The starting design was a 63-residue minibinder that laid two helices against an SCP2 domain-containing protein from Rhodobacterales.

Target sequence: MPTLQEVQDIVTARAKGRIKGTVRLDMPDLGTLWVDETGAKISDDDAEITLTARSDVFHNIVLGTQNPATAFMTGKLKVDGNPMRALKIGEILSTDP

Starting design: SALERLKRAVEEVESAAIATAVRILRDPSIPEDSEERDEMSRLLAAGRGLRESVEELDAELNA

In silico complex, binder last:
């Protein structure tokens, strides 16, 4: 199980320069990250969209073993905001820059 | 059973919705603020709600 800082580092590597606007990643079992085009920080600040899932779901998205759209449709990934934007964020997280 | 057929139908709708959403997401000619994106977002939300309703029904019938 990765630490919150390890997830922060991974998300920063994937998000930097590739995300428009702001995203909150809420992981009930691990913590909250706030993400923008510069990367991720440990913060529960408001964002334009909030994605909620357990840390292993986000980890599997990063690994490419969990389809983000399937995670949303089956309830593993909850979205507060625009679902199509959430899917774009998931795609960014699942692909190397 | 009728419940099993309903679950299968929901899965087929979800699969089609996912495929369509990914196609729209990856099409550079469809901008982020387009009607196609808005319509797809509403469809995804509706599919999520439909699955949730079926899961509630299943739990009630198998409780």
């Amino acid at each position: 199980m990765p630490t919150l800082q390890e997830v922060q580092d991974i998300v920063t590597a994937r998000a930097k320069g590739r995300i428009k606007g702001t995203v909150r990643l809420d992981m009930p079992d691990l913590g909250t990250l706030w993400v923008d085009e510069t990367g991720a920080k440990i913060s529960d600040d408001d964002a334009e969209i909030t994605l909620t899932a357990r840390s292993d779901v986000f980890h599997n998205i990063v690994l490419g073993t969990q389809n983000p759209a399937t995670a949303f449709m089956t309830g593993k990934l909850k979205v507060d905001g625009n679902p199509m934007r959430a899917l774009k964020i998931g795609e960014i997280l699942s692909t190397d820059p | 059973s009728a419940l099993e057929r309903l679950k299968r139908a929901v899965e087929e709708v979800e699969s089609a919705a996912i495929a369509t959403a990914v196609r729209i997401l990856r099409d550079p000619s469809i901008p982020e603020d387009s009607e196609e994106r808005d319509e797809m977002s509403r469809l995804l939300a509706a599919g999520r709600g439909l699955r949730e309703s079926v899961e509630e029904l299943d739990a009630e019938l198998n409780a």

All structures were modeled, and every binding effect is a prediction drawn from them rather than a measurement. Residues cited with numbers above 63 belong to the target, and the rest to the binder.

On helix 1, E14 and I18 lay against the target's M73, I24 met M84, L25 reached L87, K88 and E91, and R26 formed a salt bridge with E91. On helix 2, M40, S41 and L44 gathered around the target's N82, P83 and M84, while R48 and R51 covered the stretch from F72 to T74.

The first candidate, I18L with E55M, was expected to weaken binding greatly. I18 had rested on A69, T70 and M73, whereas E55 on helix 2 had no lasting partner. The mutant could not be placed reliably on the target, so its contacts offered no explanation.

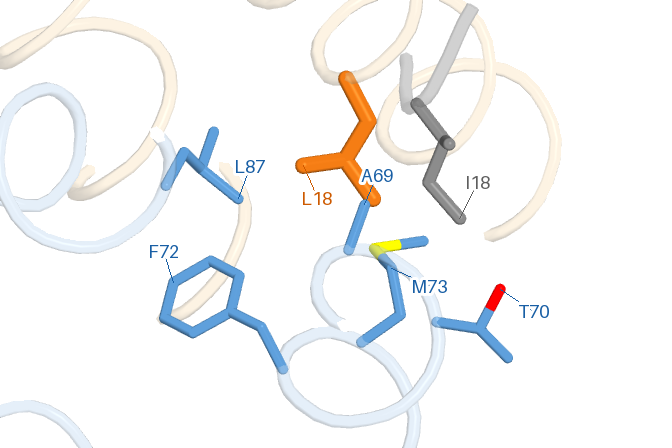
I18L near A69, T70 and M73, with the old side chain gray, the new one orange and target residues blue. In every panel, a dashed line is a polar contact in that particular model; the text counts only contacts that most of the models share.

For I24V with R48Q, the prediction was that binding deteriorated. Valine still met M84, but glutamine exchanged arginine's hold on F72, M73 and T74 for a hydrogen bond to the V79 backbone. E14 and R51 also disengaged, suggesting that this end of the interface had loosened.

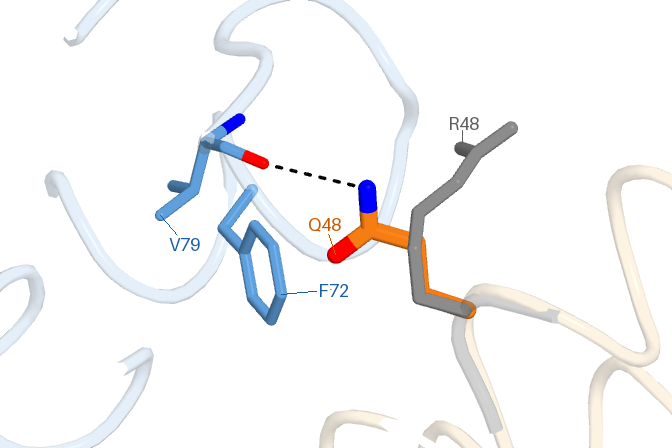
R48Q near the target's F72 and V79, with the old binder laid onto the new pose.

In the S41I and E55K mutant, computed binding was sharply diminished, and no dependable placement emerged. S41 had hydrogen-bonded to N82 and the M84 backbone, which an isoleucine side chain cannot do, although the charge reversal at position 55 may also have mattered.

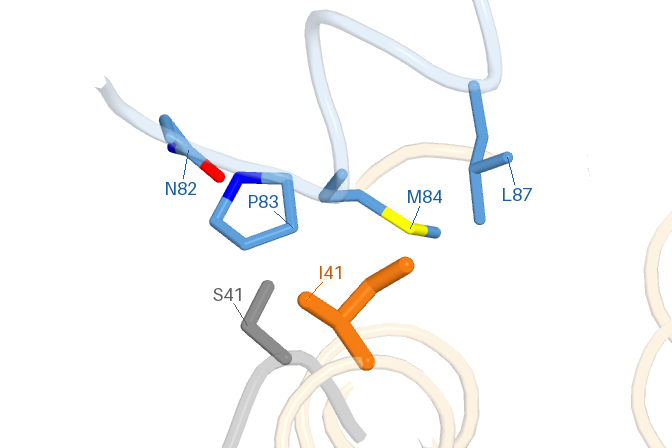
S41I beside the target's N82, P83 and M84.

The I18V and L44F variant was predicted to bind far less tightly than the working design. Its position on the target was uncertain. Valine may have underfilled the space beside A69, T70 and M73, or phenylalanine may have crowded the leucine site at P83 and M84.

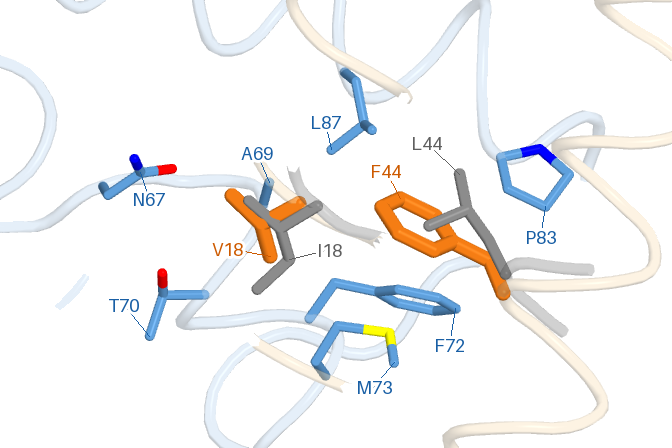
L44F and I18V among the target's A69, F72, M73 and P83.

The V22Y and E35P mutations enhanced predicted affinity, and both entered the working design. Neither original residue had engaged the target steadily. Tyrosine reached from helix 1 to lie against N67 and A69, hydrogen-bonding to N67 and the A69 backbone, while L25 lost E91. The new anchor plausibly explained the gain, though P35 on helix 2 could have helped indirectly.

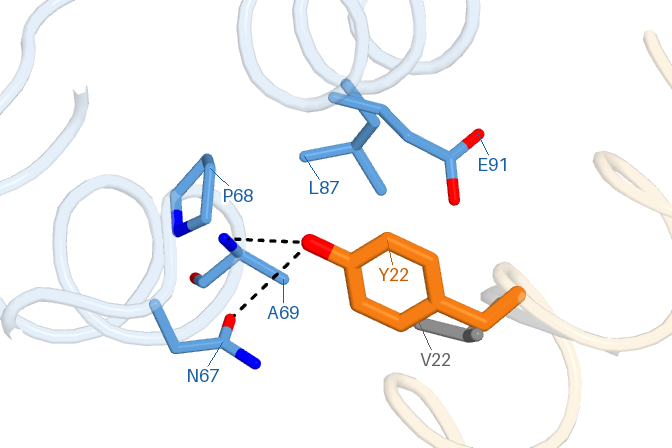
V22Y near the target's N67, P68 and A69.

E14Q with R26V rendered the modeled binder much less potent. Glutamine stayed against M73 and added a hydrogen bond to its backbone, but the short, uncharged valine no longer reached E91. Loss of that salt bridge seemed the likelier cause.

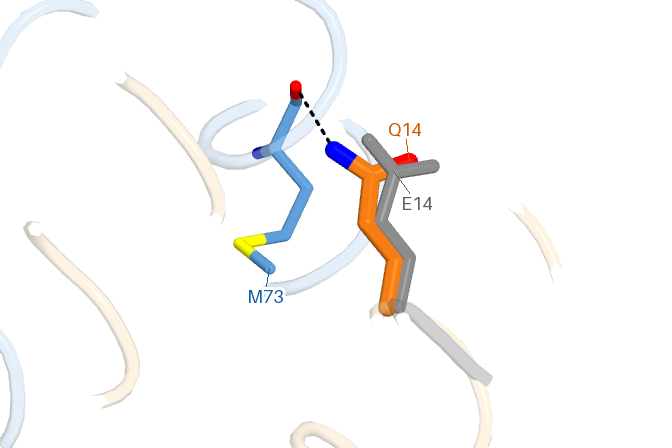
E14Q beside the target's M73.

R37T with R51H was expected to strengthen binding, and the pair was carried forward. On helix 2, threonine settled against M84, which arginine had only grazed, and histidine preserved the contact with T74. A closer fit at M84 may have helped, but the mutations were not separated.

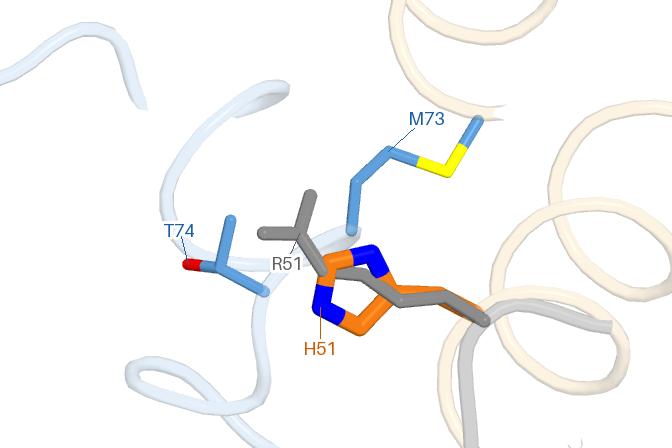
R51H beside the target's M73 and T74.

For A21I, E32D and R48N together, the computed result was a steep deterioration in binding. I21 on helix 1 engaged M84 as I24 lost it, and D32 in the loop formed a salt bridge with K88. Asparagine still held F72 and M73 but gave up T74 and the positive charge. These losses may have outweighed the additions.

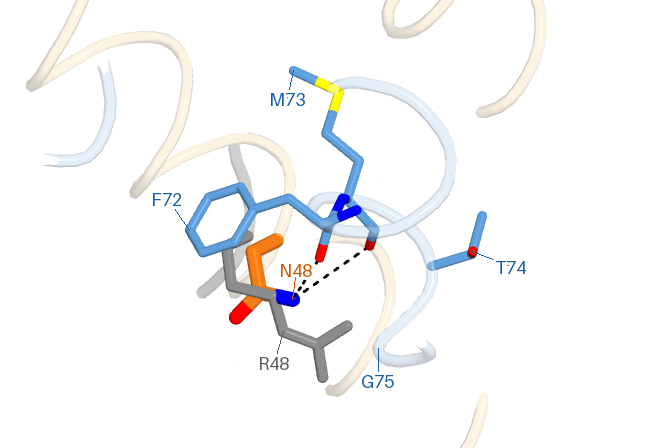
R48N near the target's F72, M73 and T74.

In the mutant carrying S41M, A45V and G47S, predicted binding was greatly diminished. Along helix 2, methionine spread over N82, P83 and M84 without serine's hydrogen bond, V45 met P83, and S47 found no steady partner. Y22 also lost N67, hinting that the added bulk had shifted the binder.

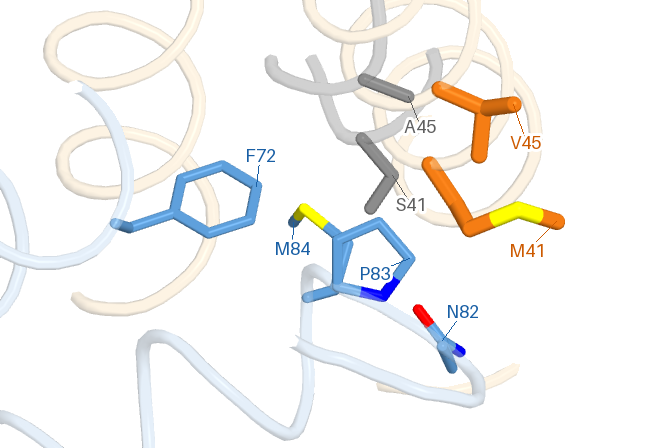
S41M and A45V near the target's F72, N82, P83 and M84.

The E14Q and R26W variant was computed to bind much less tightly than the working design. Q14 again bonded to the M73 backbone. Tryptophan lay against E91, and Y22 gained a hydrogen bond there, but apparently neither replaced the salt bridge. Since E14Q had also accompanied R26V, it could not be excluded as a cause.

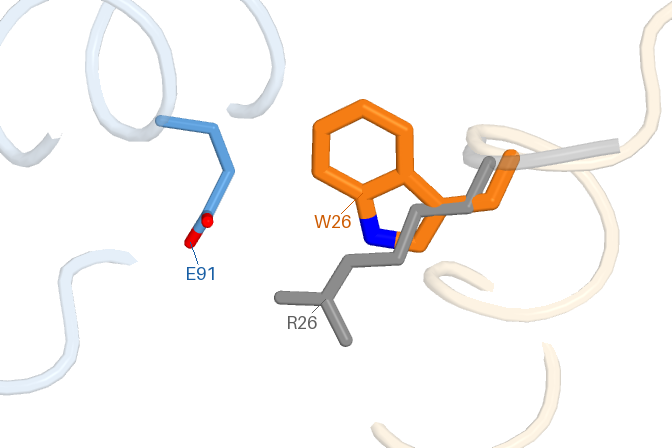
R26W beside the target's E91.

The R26H and R48I mutations markedly reduced predicted affinity. Histidine offered E91 a hydrogen bond in place of the salt bridge. Isoleucine kept only F72, having no side-chain donor for the M73 and T74 backbone, and Y22 lost its bonds to N67 and A69.

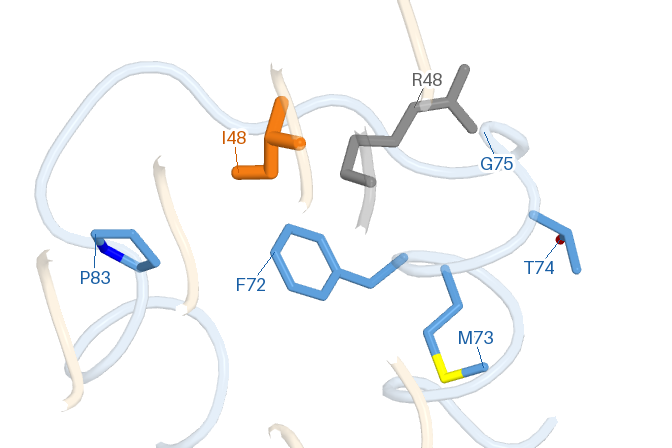
R48I near the target's F72, M73 and T74.

S41I with L44V left the binder far less potent in the prediction, with no trustworthy bound arrangement. Isoleucine removed the hydroxyl that had bonded to N82, and valine shortened a side chain that had spanned P83, M84 and L87. Both are also beta-branched, which might have strained helix 2.

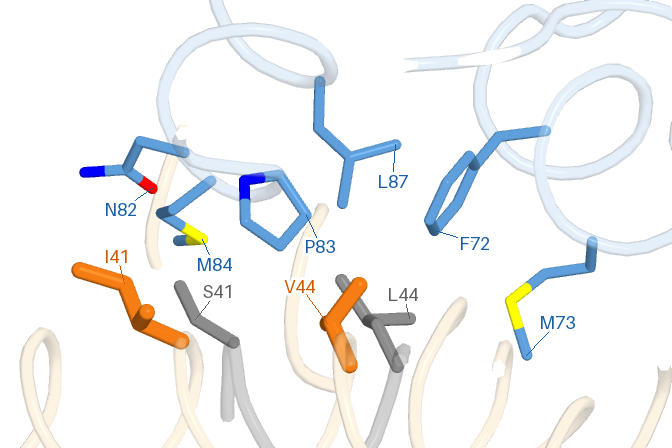
L44V and S41I near the target's N82, P83, M84 and L87.

P31G with S41N was expected to leave binding about unchanged and was not retained. Loop position 31 had no steady contact either way. Asparagine kept the N82 hydrogen bond, touched P83 and bonded to the M84 backbone, while L44 slipped from L87 and R48 lay less closely on M73. Position 41 appeared to tolerate another small polar residue.

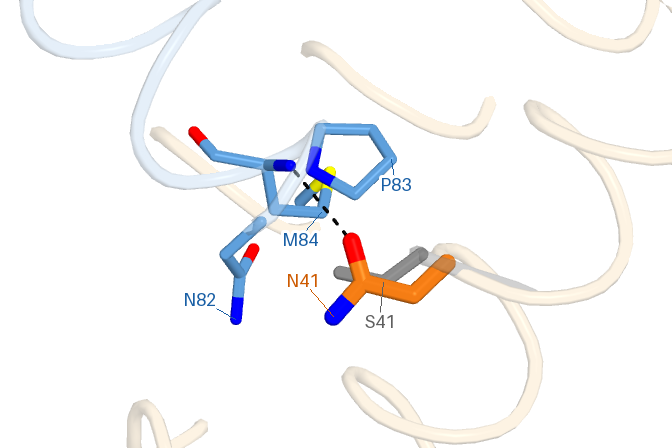
S41N beside the target's N82, P83 and M84.

For A21I with Y22F, the forecast was that binding deteriorated severely. Phenylalanine touched A69 and E91 but, lacking the hydroxyl, made none of tyrosine's hydrogen bonds. I21 again took M84 at the expense of I24, and S41 lost N82, so either mutation could have been responsible.

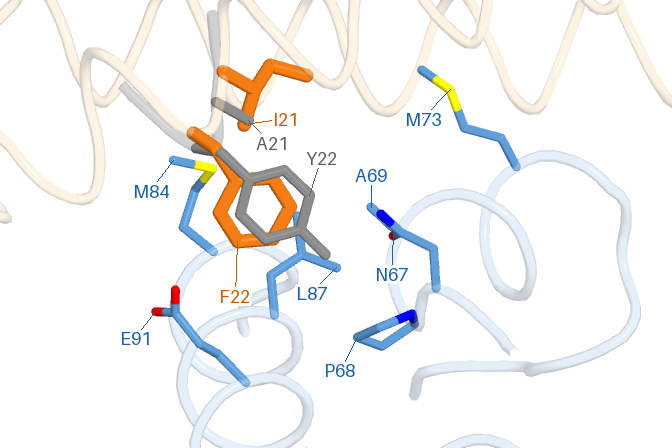
Y22F and A21I near the target's N67, A69, M84 and E91.

In the Y22F and L25M mutant, modeled binding was strongly diminished. Methionine retained leucine's contacts with M84, L87 and K88, whereas phenylalanine left N67 and A69 for E91. This pointed more directly, though not conclusively, to the value of the tyrosine hydroxyl.

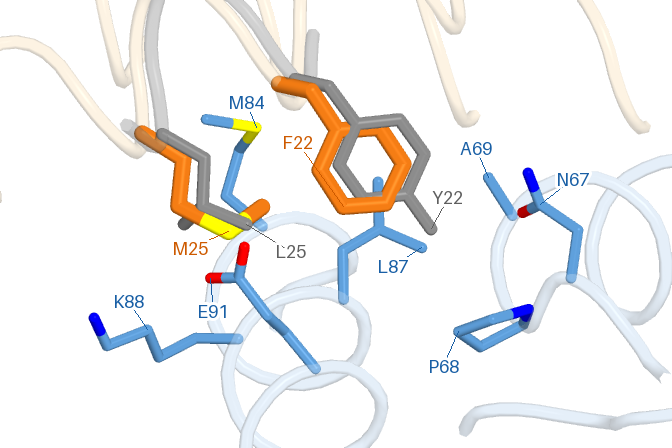
Y22F and L25M among the target's N67, A69, L87 and K88.

The L25Y and H51Y variant was predicted to bind far more weakly than the working design. Y51 reached M73 as well as T74, but Y25 kept only K88, abandoning M84 and L87. Y22 lost its hydrogen bonds too, suggesting that the larger rings had disturbed the seating of helix 1.

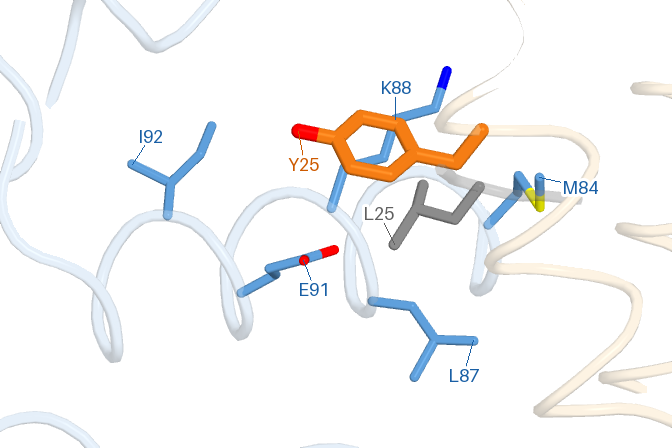
L25Y near the target's M84, L87 and K88.

The L44N and R48E mutations greatly reduced computed affinity, and the binder could not be positioned with confidence. Asparagine put a polar group where leucine had met P83, M84 and L87. Glutamate would presumably have been repelled by the backbone carbonyls of M73 and T74, which had accepted hydrogen bonds from arginine.

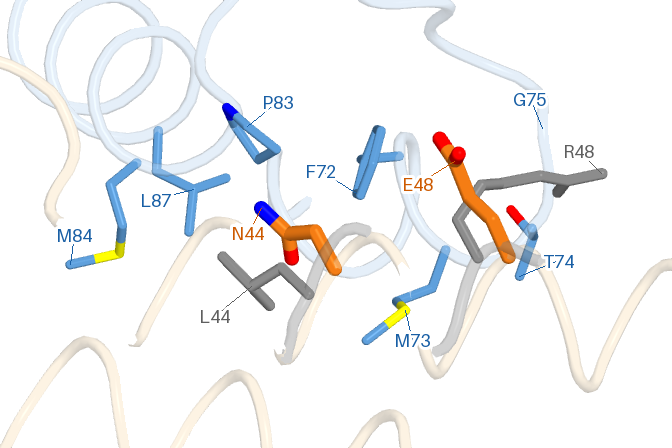
L44N and R48E laid onto the earlier design's pose, near the target's F72, M73, P83 and M84.

I18S, G47V and R48K together rendered the modeled binder more potent, and all were kept. Serine exchanged isoleucine's nonpolar contacts for a hydrogen bond to N67, which Y22 released while keeping A69 and gaining L87. V47 and A17 closed on M73, and L44 moved from L87 toward F72. Lysine lay along F72 and M73 without arginine's backbone bonds, so those were dispensable in this combination.

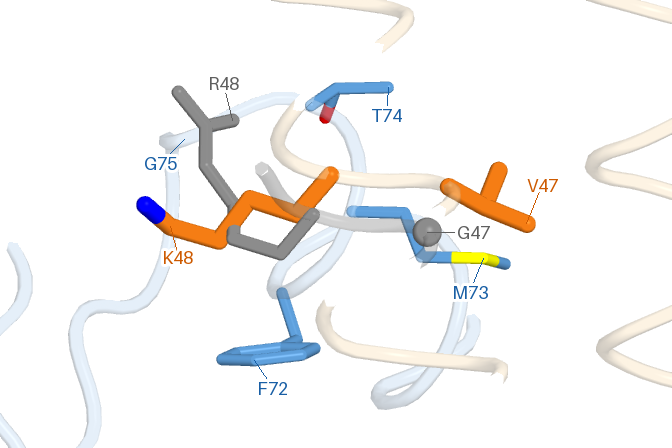
R48K and G47V beside the target's F72, M73 and T74.

This candidate was the best overall, combining I18S, V22Y, E35P, R37T, G47V, R48K and R51H. Its interface was modeled with confidence, and its predicted binding was far better than that of the starting design.

Final design: SALERLKRAVEEVESAASATAYRILRDPSIPEDSPETDEMSRLLAAVKGLHESVEELDAELNA

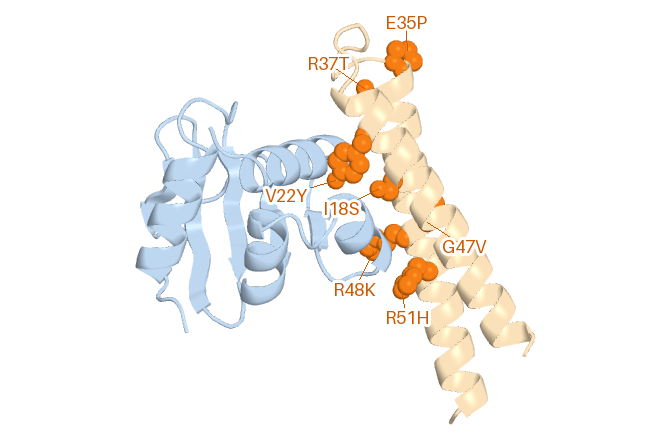
The final complex, with the target pale blue, the binder pale orange and side chains that differ from the start as orange spheres.

The predictions favored a binder that covered the target's M73 and M84 with mostly nonpolar surfaces. E14, A17, L44, V47 and K48 surrounded M73, with H51 alongside at T74, while I24, L25, T37, M40 and L44 surrounded M84. Leucine was preferred at positions 25 and 44. Around this core, the models favored tyrosine at 22 for the A69 backbone, arginine at 26 for E91, a small polar residue at 41 for N82, and a long, positively charged side chain at 48. Serine at 18 served N67 when accompanied by V47 and K48.

The predictions disfavored candidates that removed the positive charge at 26 or 48, dropped the hydroxyl at 22, placed bulky hydrophobic residues at 21 or 41, or introduced aromatic rings at 25 or 44. Because every mutation was made in combination with others, these preferences for individual positions remained inferences.